A phenylalanine stands out from a β-strand of NADH dehydrogenase subunit E from Halanaerobium, at a site made of strands, helices and a short stretch of loop. Here a nanobody directed at this site is varied one substitution at a time, and each step is compared with the parent, the best design so far. All structures and outcomes described are computed, and none has been measured.

The target sequence, possibly a single domain of the subunit: MDEIIICVGSSCHLKGAEKVIEIFKEEKAKNNLDNIKISGSFCQGNCTEGVNIEINGQKIEAVNEENAGKIFKKHLLSDQNE

The starting nanobody: QLQLVETGGGLVKPGGSLRLSCVVSGFTISGYTMAWVRQAPGKELEWVSPIYVRLDFSYYEDSVKGRFTISTDNAKNTLYLQMSSLKPEDTAVYYCAREKGYPGSRIADHWGQGTQVTVSS

Folding the sequences together gives this model.
């Protein structure tokens, strides 16, 4: 099972965490990926350039509304294209 | 007038299970972040499991992760907390709350009166 953990809290809210959550949920649904778990983690205060997330334990920084969809496809869809 | 009414508390043995319910009136939970918050005697408030209802996005305090599950029935405007593998440390008053602002704010603007959960032999 693939796991996405998205930072939540005041710092991440200012960087657009709600929009990132929306995009990830939409991508999961659009691609029928029932074995992806999306959950939250309380912010560690490091969301300086965007939202911090983990995908299967890999930390990814500076996630935002503009790049969230591409990051999802890159890490969770093996056949992602340009 | 906003009301949050918790039910389902009680006495349960260690290892047991309990389901708490929170019936909400005066607003529609699907537009908000809701949470279960508990307070053990002499302890600070602990945010057990917030849920951003619109996105079905939840997260759990580490001490309950894997044992507690938050859920909603939006048609009944009701929030649930399924508790399993209960421990004496889970003994507390459990409150249903509406979180203000954004996910993870840990600021509630409306509370229920709470329901007592006691885990004891």
């Amino acid at each position: 099972m693939d796991e996405i953990i998205i930072c939540v809290g005041s710092s991440c809210h200012l960087k657009g965490a709600e929009k990132v959550i929306e995009i990830f949920k939409e991508e999961k649904a659009k691609n029928n990926l029932d074995n992806i778990k999306i959950s939250g983690s309380f912010c560690q205060g490091n969301c300086t350039e965007g939202v911090n997330i983990e995908i299967n334990g890999q930390k990814i920084e500076a996630v935002n509304e503009e790049n969230a969809g591409k990051i999802f496809k890159k890490h969770l869809l093996s056949d992602q294209n340009e | 007038q906003l009301q949050l009414v918790e039910t389902g508390g009680g006495l349960v043995k260690p290892g047991g299970s309990l389901r708490l319910s929170c019936v909400v009136s005066g607003f529609t939970i699907s537009g908000y972040t809701m949470a279960w918050v508990r307070q053990a005697p002499g302890k600070e408030l602990e945010w057990v499991s917030p849920i951003y209802v619109r996105l079905d996005f939840s997260y759990y305090e580490d001490s309950v992760k894997g044992r507690f599950t938050i859920s909603t029935d939006n048609a009944k405007n009701t929030l649930y907390l399924q508790m399993s593998s209960l421990k004496p440390e889970d003994t507390a008053v459990y409150y249903c709350a509406r979180e203000k602002g954004y996910p993870g704010s840990r600021i509630a603007d409306h509370w229920g009166q709470g329901t007592q959960v006691t885990v004891s032999s």

At the outset, the binder's CDR2 lies across the target strand around Gly40 and the helix bearing Glu18, Ile21, Glu22 and Lys25. CDR3 reaches the target's Phe42 and the stretch from Val8 to His13.

The first step changes binder leucine 55 to lysine, and the variant is predicted to bind more weakly. In the parent, this CDR2 leucine rests against target Ile21 and Glu22 while its backbone hydrogen-bonds to Lys25. With lysine, no reliable binding arrangement emerges. A positive charge might seem suited to the nearby glutamates, but the nonpolar contact appears to be worth more.

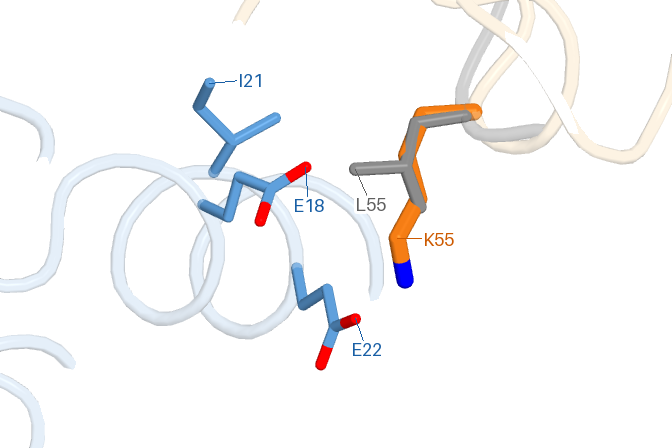
Leucine 55 to lysine, overlaid on the parent's pose, with the old side chain gray, the new one orange and target Glu18, Ile21 and Glu22 blue. Dashes in these pictures mark polar contacts in a single prediction; the text counts only contacts that most of the models share.

Changing tyrosine 102 to phenylalanine in CDR3 leaves predicted binding about the same. Either ring lies against target Gly9, Ser10 and His13, so the hydroxyl seems to add little. Binder Phe57 loses its contact with target Lys25 at no evident cost, and the parent is retained.

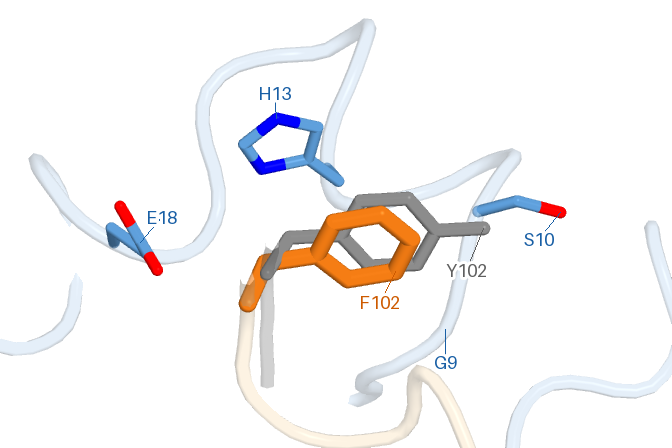
Tyrosine 102 to phenylalanine, beside target Gly9, Ser10, His13 and Glu18.

Nearby in CDR3, glycine 104 to tyrosine makes no appreciable difference to the modelled interface. Glycine only grazes target Val8, Gly9 and Phe42, whereas tyrosine settles against Val8, and binder Leu55 gains a contact with target Glu18. There is apparently room for a ring but no reward for it, and glycine stays.

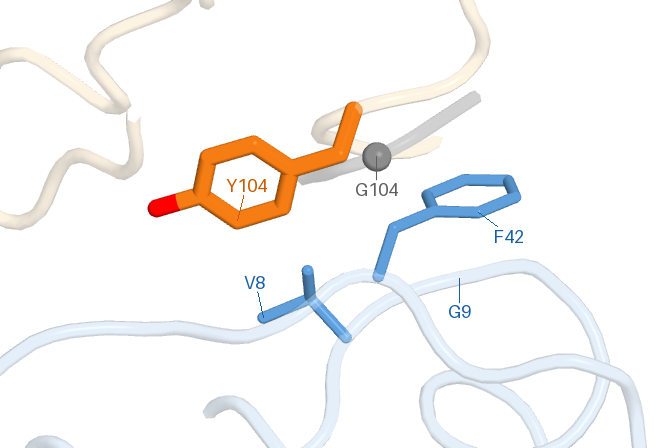
Glycine 104 to tyrosine, with target Val8, Gly9 and Phe42.

With tyrosine 52 to isoleucine in CDR2, the modelled interface improves. Tyrosine leans on target Glu18 and hydrogen-bonds to it, while isoleucine merely brushes Ile21, so the contacts alone do not explain the gain. One possibility is that the hydrogen bond does not repay the cost of partly shielding a carboxylate from water. The Ile52 variant becomes the parent.

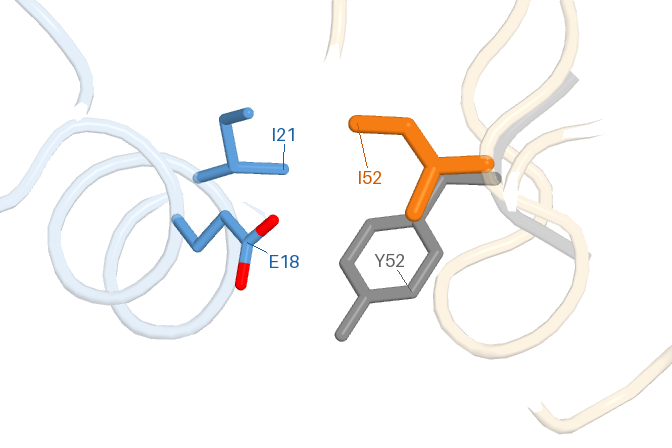
Tyrosine 52 to isoleucine, near target Glu18 and Ile21.

The next step, glycine 104 to proline, gives a nanobody predicted to bind more weakly. Proline meets target Val8 and Phe42, where glycine only skims Gly9 and Phe42. However, binder Tyr102 loses target Gly9 and Ser10, and binder Phe57 loses target Lys25. Since the larger tyrosine is tolerated here, the likely cause is the restriction proline places on the CDR3 backbone.

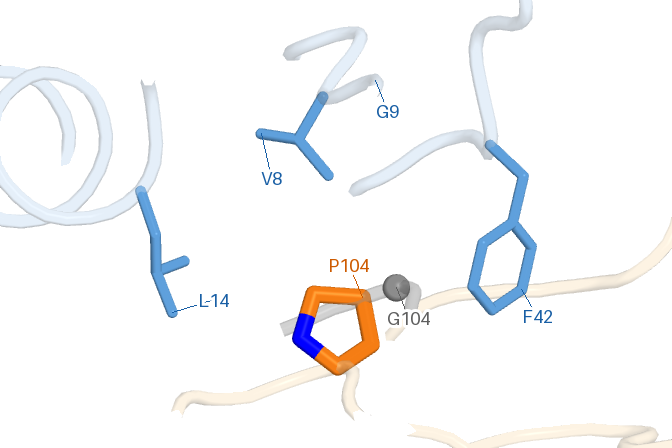
Glycine 104 to proline, with target Val8, Gly9, Leu14 and Phe42.

Changing tyrosine 59 to isoleucine in CDR2 gives a nanobody predicted to bind more tightly. Isoleucine keeps the contacts with target Val8, Gly40 and Phe42 and adds Ser41, while the neighbouring binder Tyr60 gains a backbone-to-backbone hydrogen bond with target Gly40. β-branched residues favor an extended chain, which may help this segment align with the target strand. Ile59 is carried forward alongside Ile52.

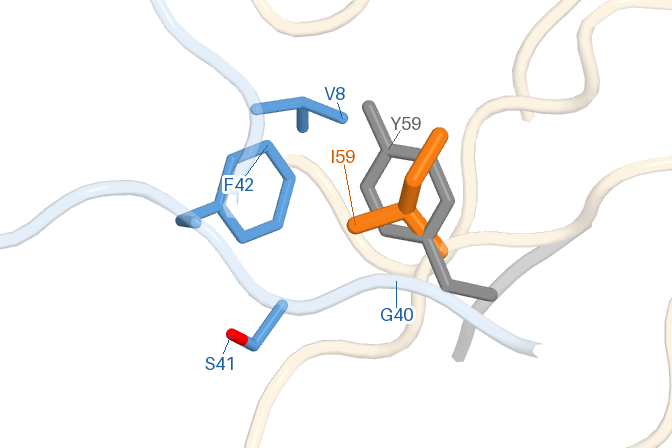
Tyrosine 59 to isoleucine, against target Val8, Gly40, Ser41 and Phe42.

After arginine 54 to lysine, also in CDR2, predicted binding is essentially unchanged. Arginine forms a salt bridge with target Glu22, and lysine finds no lasting partner. The bridge therefore seems to contribute little, as is common for ion pairs that compete with water. The parent keeps arginine.

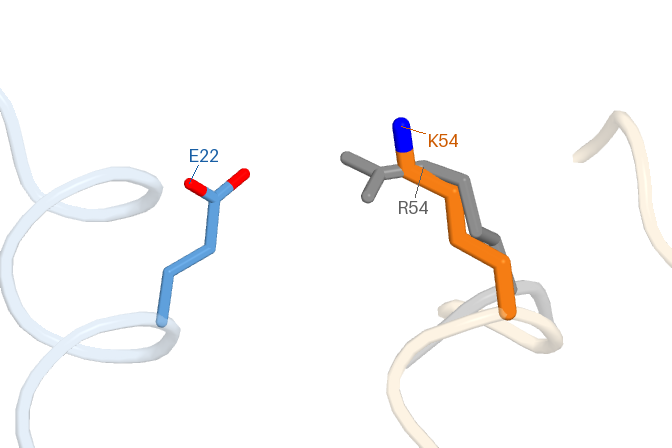
Arginine 54 to lysine, opposite target Glu22.

When the substitution is binder isoleucine 52 to arginine, the modelled interface deteriorates. In place of a glancing contact with target Ile21, arginine makes a salt bridge with Glu18, and binder Phe57 loses touch with target Lys25. Both tyrosine and arginine form polar bonds to this glutamate and both rank below isoleucine, which suggests that such bonds cost more here than they return.

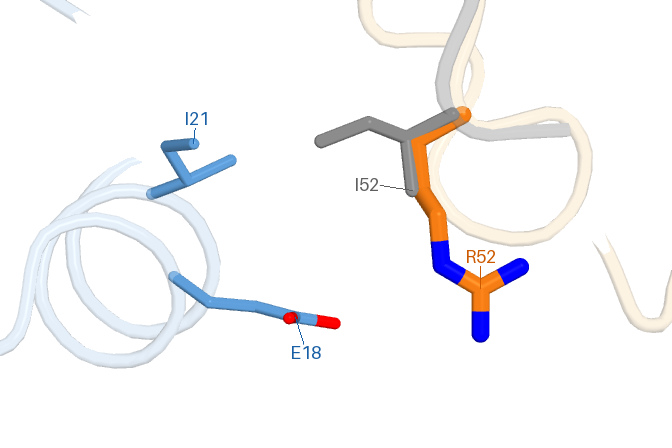
Isoleucine 52 to arginine, near target Glu18 and Ile21.

Phenylalanine 57 to tyrosine, in CDR2, yields a variant predicted to bind far more weakly. The parent's ring sits between helix and strands, among target Ile6, Ile21, Lys25, Ile38, Ser39 and Gly40. The tyrosine variant cannot be placed on the target with confidence. The added hydroxyl plausibly lacks either room or a hydrogen-bond partner in this largely nonpolar pocket.

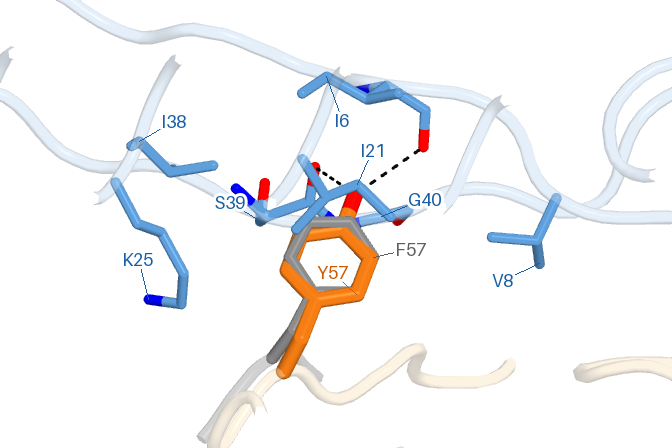
Phenylalanine 57 to tyrosine, among target residues including Ile6, Ile21, Lys25 and Ile38.

On changing binder isoleucine 59 to proline, the modelled interface deteriorates sharply. Proline still touches target Val8 and Phe42 but gives up Gly40 and Ser41. The backbone hydrogen bonds from binder Tyr60 to target Gly40 and from binder Asp56 to target Lys25 disappear, as does the contact of binder Arg106 with target Phe42. Such widespread losses suggest that proline distorts the segment running along the target strand.

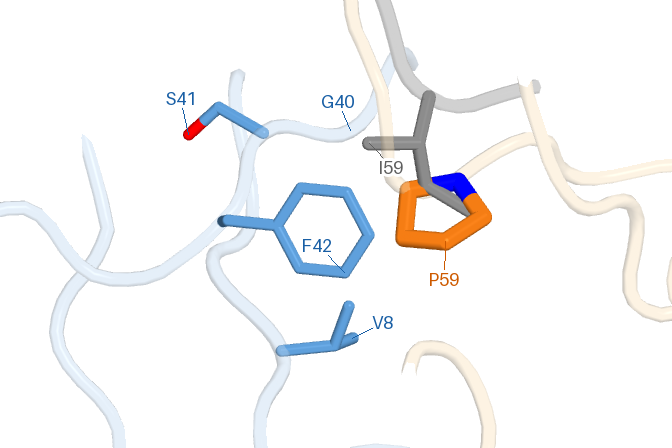
Isoleucine 59 to proline, with target Val8, Gly40, Ser41 and Phe42.

In CDR3, arginine 106 to tyrosine weakens predicted binding. Both side chains lie against target Phe42, while binder Tyr102 exchanges its contact with target Gly9 for one with Leu14. Pairing two aromatic rings brings no advantage here, and these small differences do not clearly account for the decline.

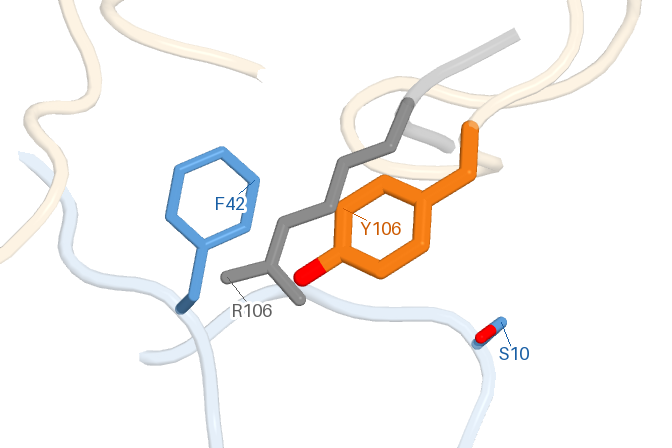
Arginine 106 to tyrosine, beside target Ser10 and Phe42.

With phenylalanine 57 to leucine, the nanobody is predicted to bind more weakly. Leucine retains target Ile21, Ile38, Ser39 and Gly40 but no longer reaches Ile6 or Lys25, and the binder shifts. Its Arg54 and Leu55 move from target Glu22 to Glu18, its Pro103 meets target Leu14, and its Asp56 loses the hydrogen bond to target Lys25. A smaller hydrophobic group seems unable to hold CDR2 in the same place.

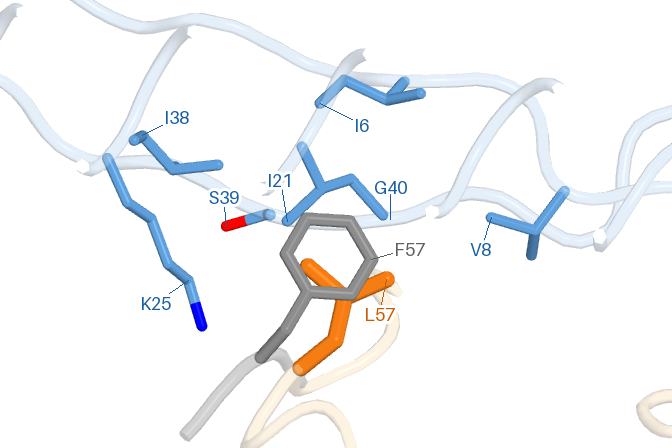
Phenylalanine 57 to leucine, with target residues including Ile6, Ile21, Lys25 and Ile38.

Binder phenylalanine 57 to aspartate causes a large fall in predicted binding. The ring's contacts across helix and strands give way to a complex with no dependable geometry. Aspartate is short and charged, so it would probably leave the pocket underfilled while paying heavily to shed water among the target's isoleucines.

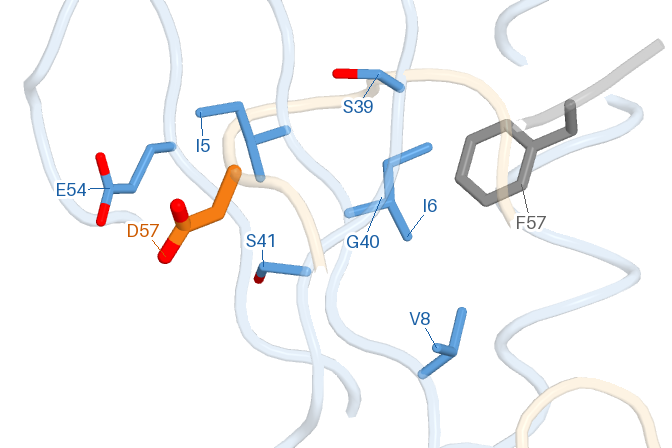
Phenylalanine 57 to aspartate, overlaid on the parent's pose near target Ile6, Val8, Ser39 and Gly40.

The step from phenylalanine 57 to isoleucine makes the modelled interface deteriorate. Isoleucine touches target Ile21, Ile38 and Ser39 but misses Ile6, Lys25 and Gly40. Binder Pro103 gains a backbone hydrogen bond with target Gly9, yet binder Asp56 and Tyr60 lose theirs to target Lys25 and Gly40. As with leucine, hydrophobicity without the ring's reach and flat shape appears insufficient.

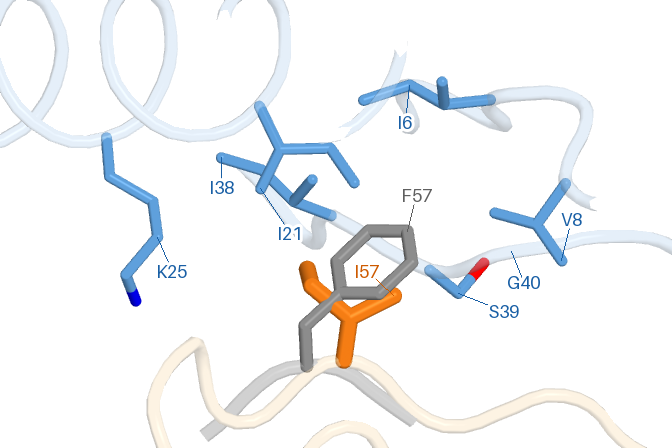
Phenylalanine 57 to isoleucine, with target residues including Ile21, Ile38, Ser39 and Gly40.

A nanobody carrying phenylalanine 57 to glutamine is predicted to bind much more weakly. Where the parent seats its ring among target Ile6, Ile21 and Ile38, this variant has no well-defined placement. Glutamine is neutral and longer than aspartate, so the pocket seems to disfavor polar groups even when they carry no charge.

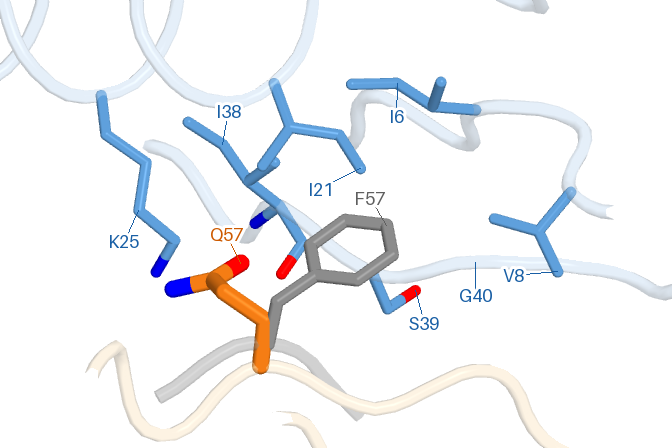
Phenylalanine 57 to glutamine, overlaid on the parent's pose near target Ile6, Ile21, Lys25 and Ile38.

Changing binder isoleucine 52 to methionine leaves the modelled interface on a par with the parent's. Methionine rests against target Glu18 without a polar bond, replacing the faint contact with Ile21. The position seems to accept aliphatic side chains of different shapes, and isoleucine is kept.

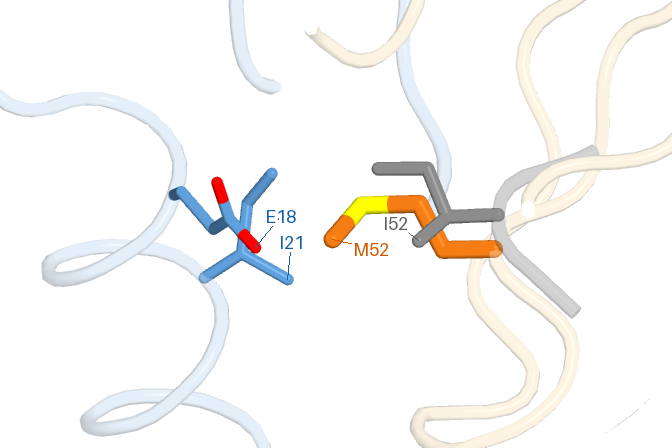
Isoleucine 52 to methionine, near target Glu18 and Ile21.

The same exchange further along CDR2, isoleucine 59 to methionine, is predicted to weaken binding. Methionine keeps target Val8, Gly40 and Phe42 but loses Ser41, and the bond between binder Tyr60 and target Gly40 is gone. Of the residues tried at position 59, only isoleucine supports both interactions, consistent with a role for its β-branched shape.

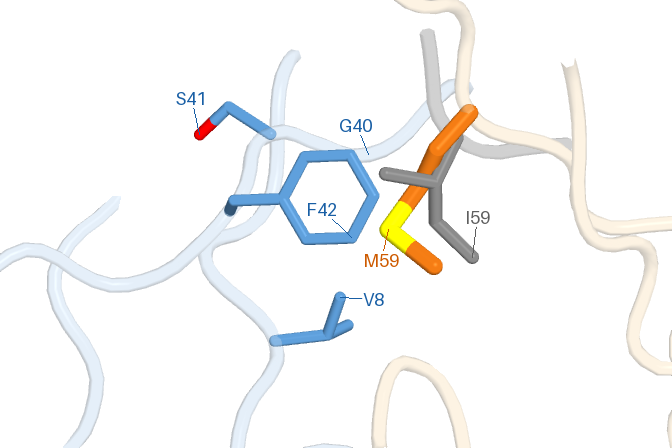
Isoleucine 59 to methionine, against target Val8, Gly40, Ser41 and Phe42.

With serine 58 to proline in CDR2, the nanobody is predicted to bind more tightly. Both residues make a backbone-to-backbone hydrogen bond with target Gly40, which proline can accept through its carbonyl, so the contacts offer no explanation. Proline may hold the chain between binder Phe57 and Ile59 close to its bound conformation. The substitution is kept.

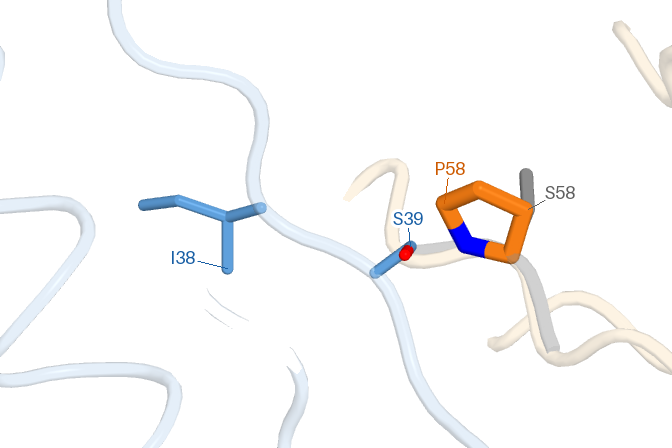
Serine 58 to proline, beside target Ile38 and Ser39.

The best design of the series combines Ile52, Pro58 and Ile59. It is predicted to bind far more tightly than the starting nanobody, although confidence in its modelled interface is only moderate.

Its sequence: QLQLVETGGGLVKPGGSLRLSCVVSGFTISGYTMAWVRQAPGKELEWVSPIIVRLDFPIYEDSVKGRFTISTDNAKNTLYLQMSSLKPEDTAVYYCAREKGYPGSRIADHWGQGTQVTVSS

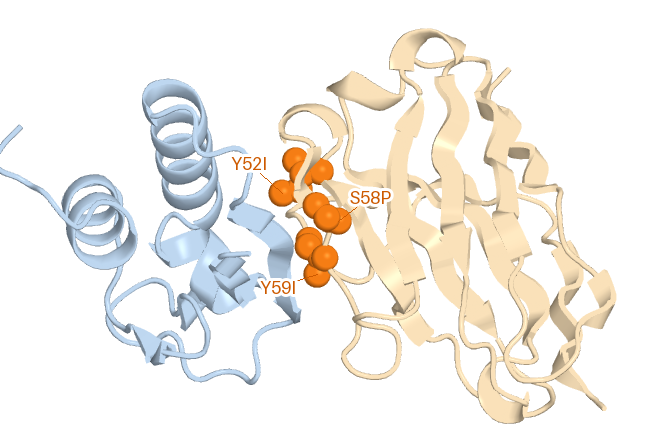
The whole final complex, with the target pale blue, the binder pale orange and the side chains that differ from the start as orange spheres.

Against this target, the predictions favor a CDR2 that combines close nonpolar fit with backbone pairing. Binder position 57 calls for phenylalanine among target Ile6, Ile21 and Ile38: smaller aliphatic residues do worse, and tyrosine, glutamine and aspartate far worse. Proline at 58 and isoleucine at 59 suit the adjoining segment, where binder Pro58 and Tyr60 hydrogen-bond to the backbone of target Gly40. Facing the helix, the binder fares better with leucine than lysine at 55, and best with isoleucine or methionine at 52.

Around this core, the binder tolerates either tyrosine or phenylalanine at 102 and either arginine or lysine at 54, while arginine is favored over tyrosine at 106, beside target Phe42. The final model also places binder Pro50 against target Phe42 and binder Lys65 in a salt bridge with target Glu3, though no step tests either. The predictions argue against proline at binder positions 59 and 104, against using position 52 for a polar bond to target Glu18, and above all against a polar group at position 57.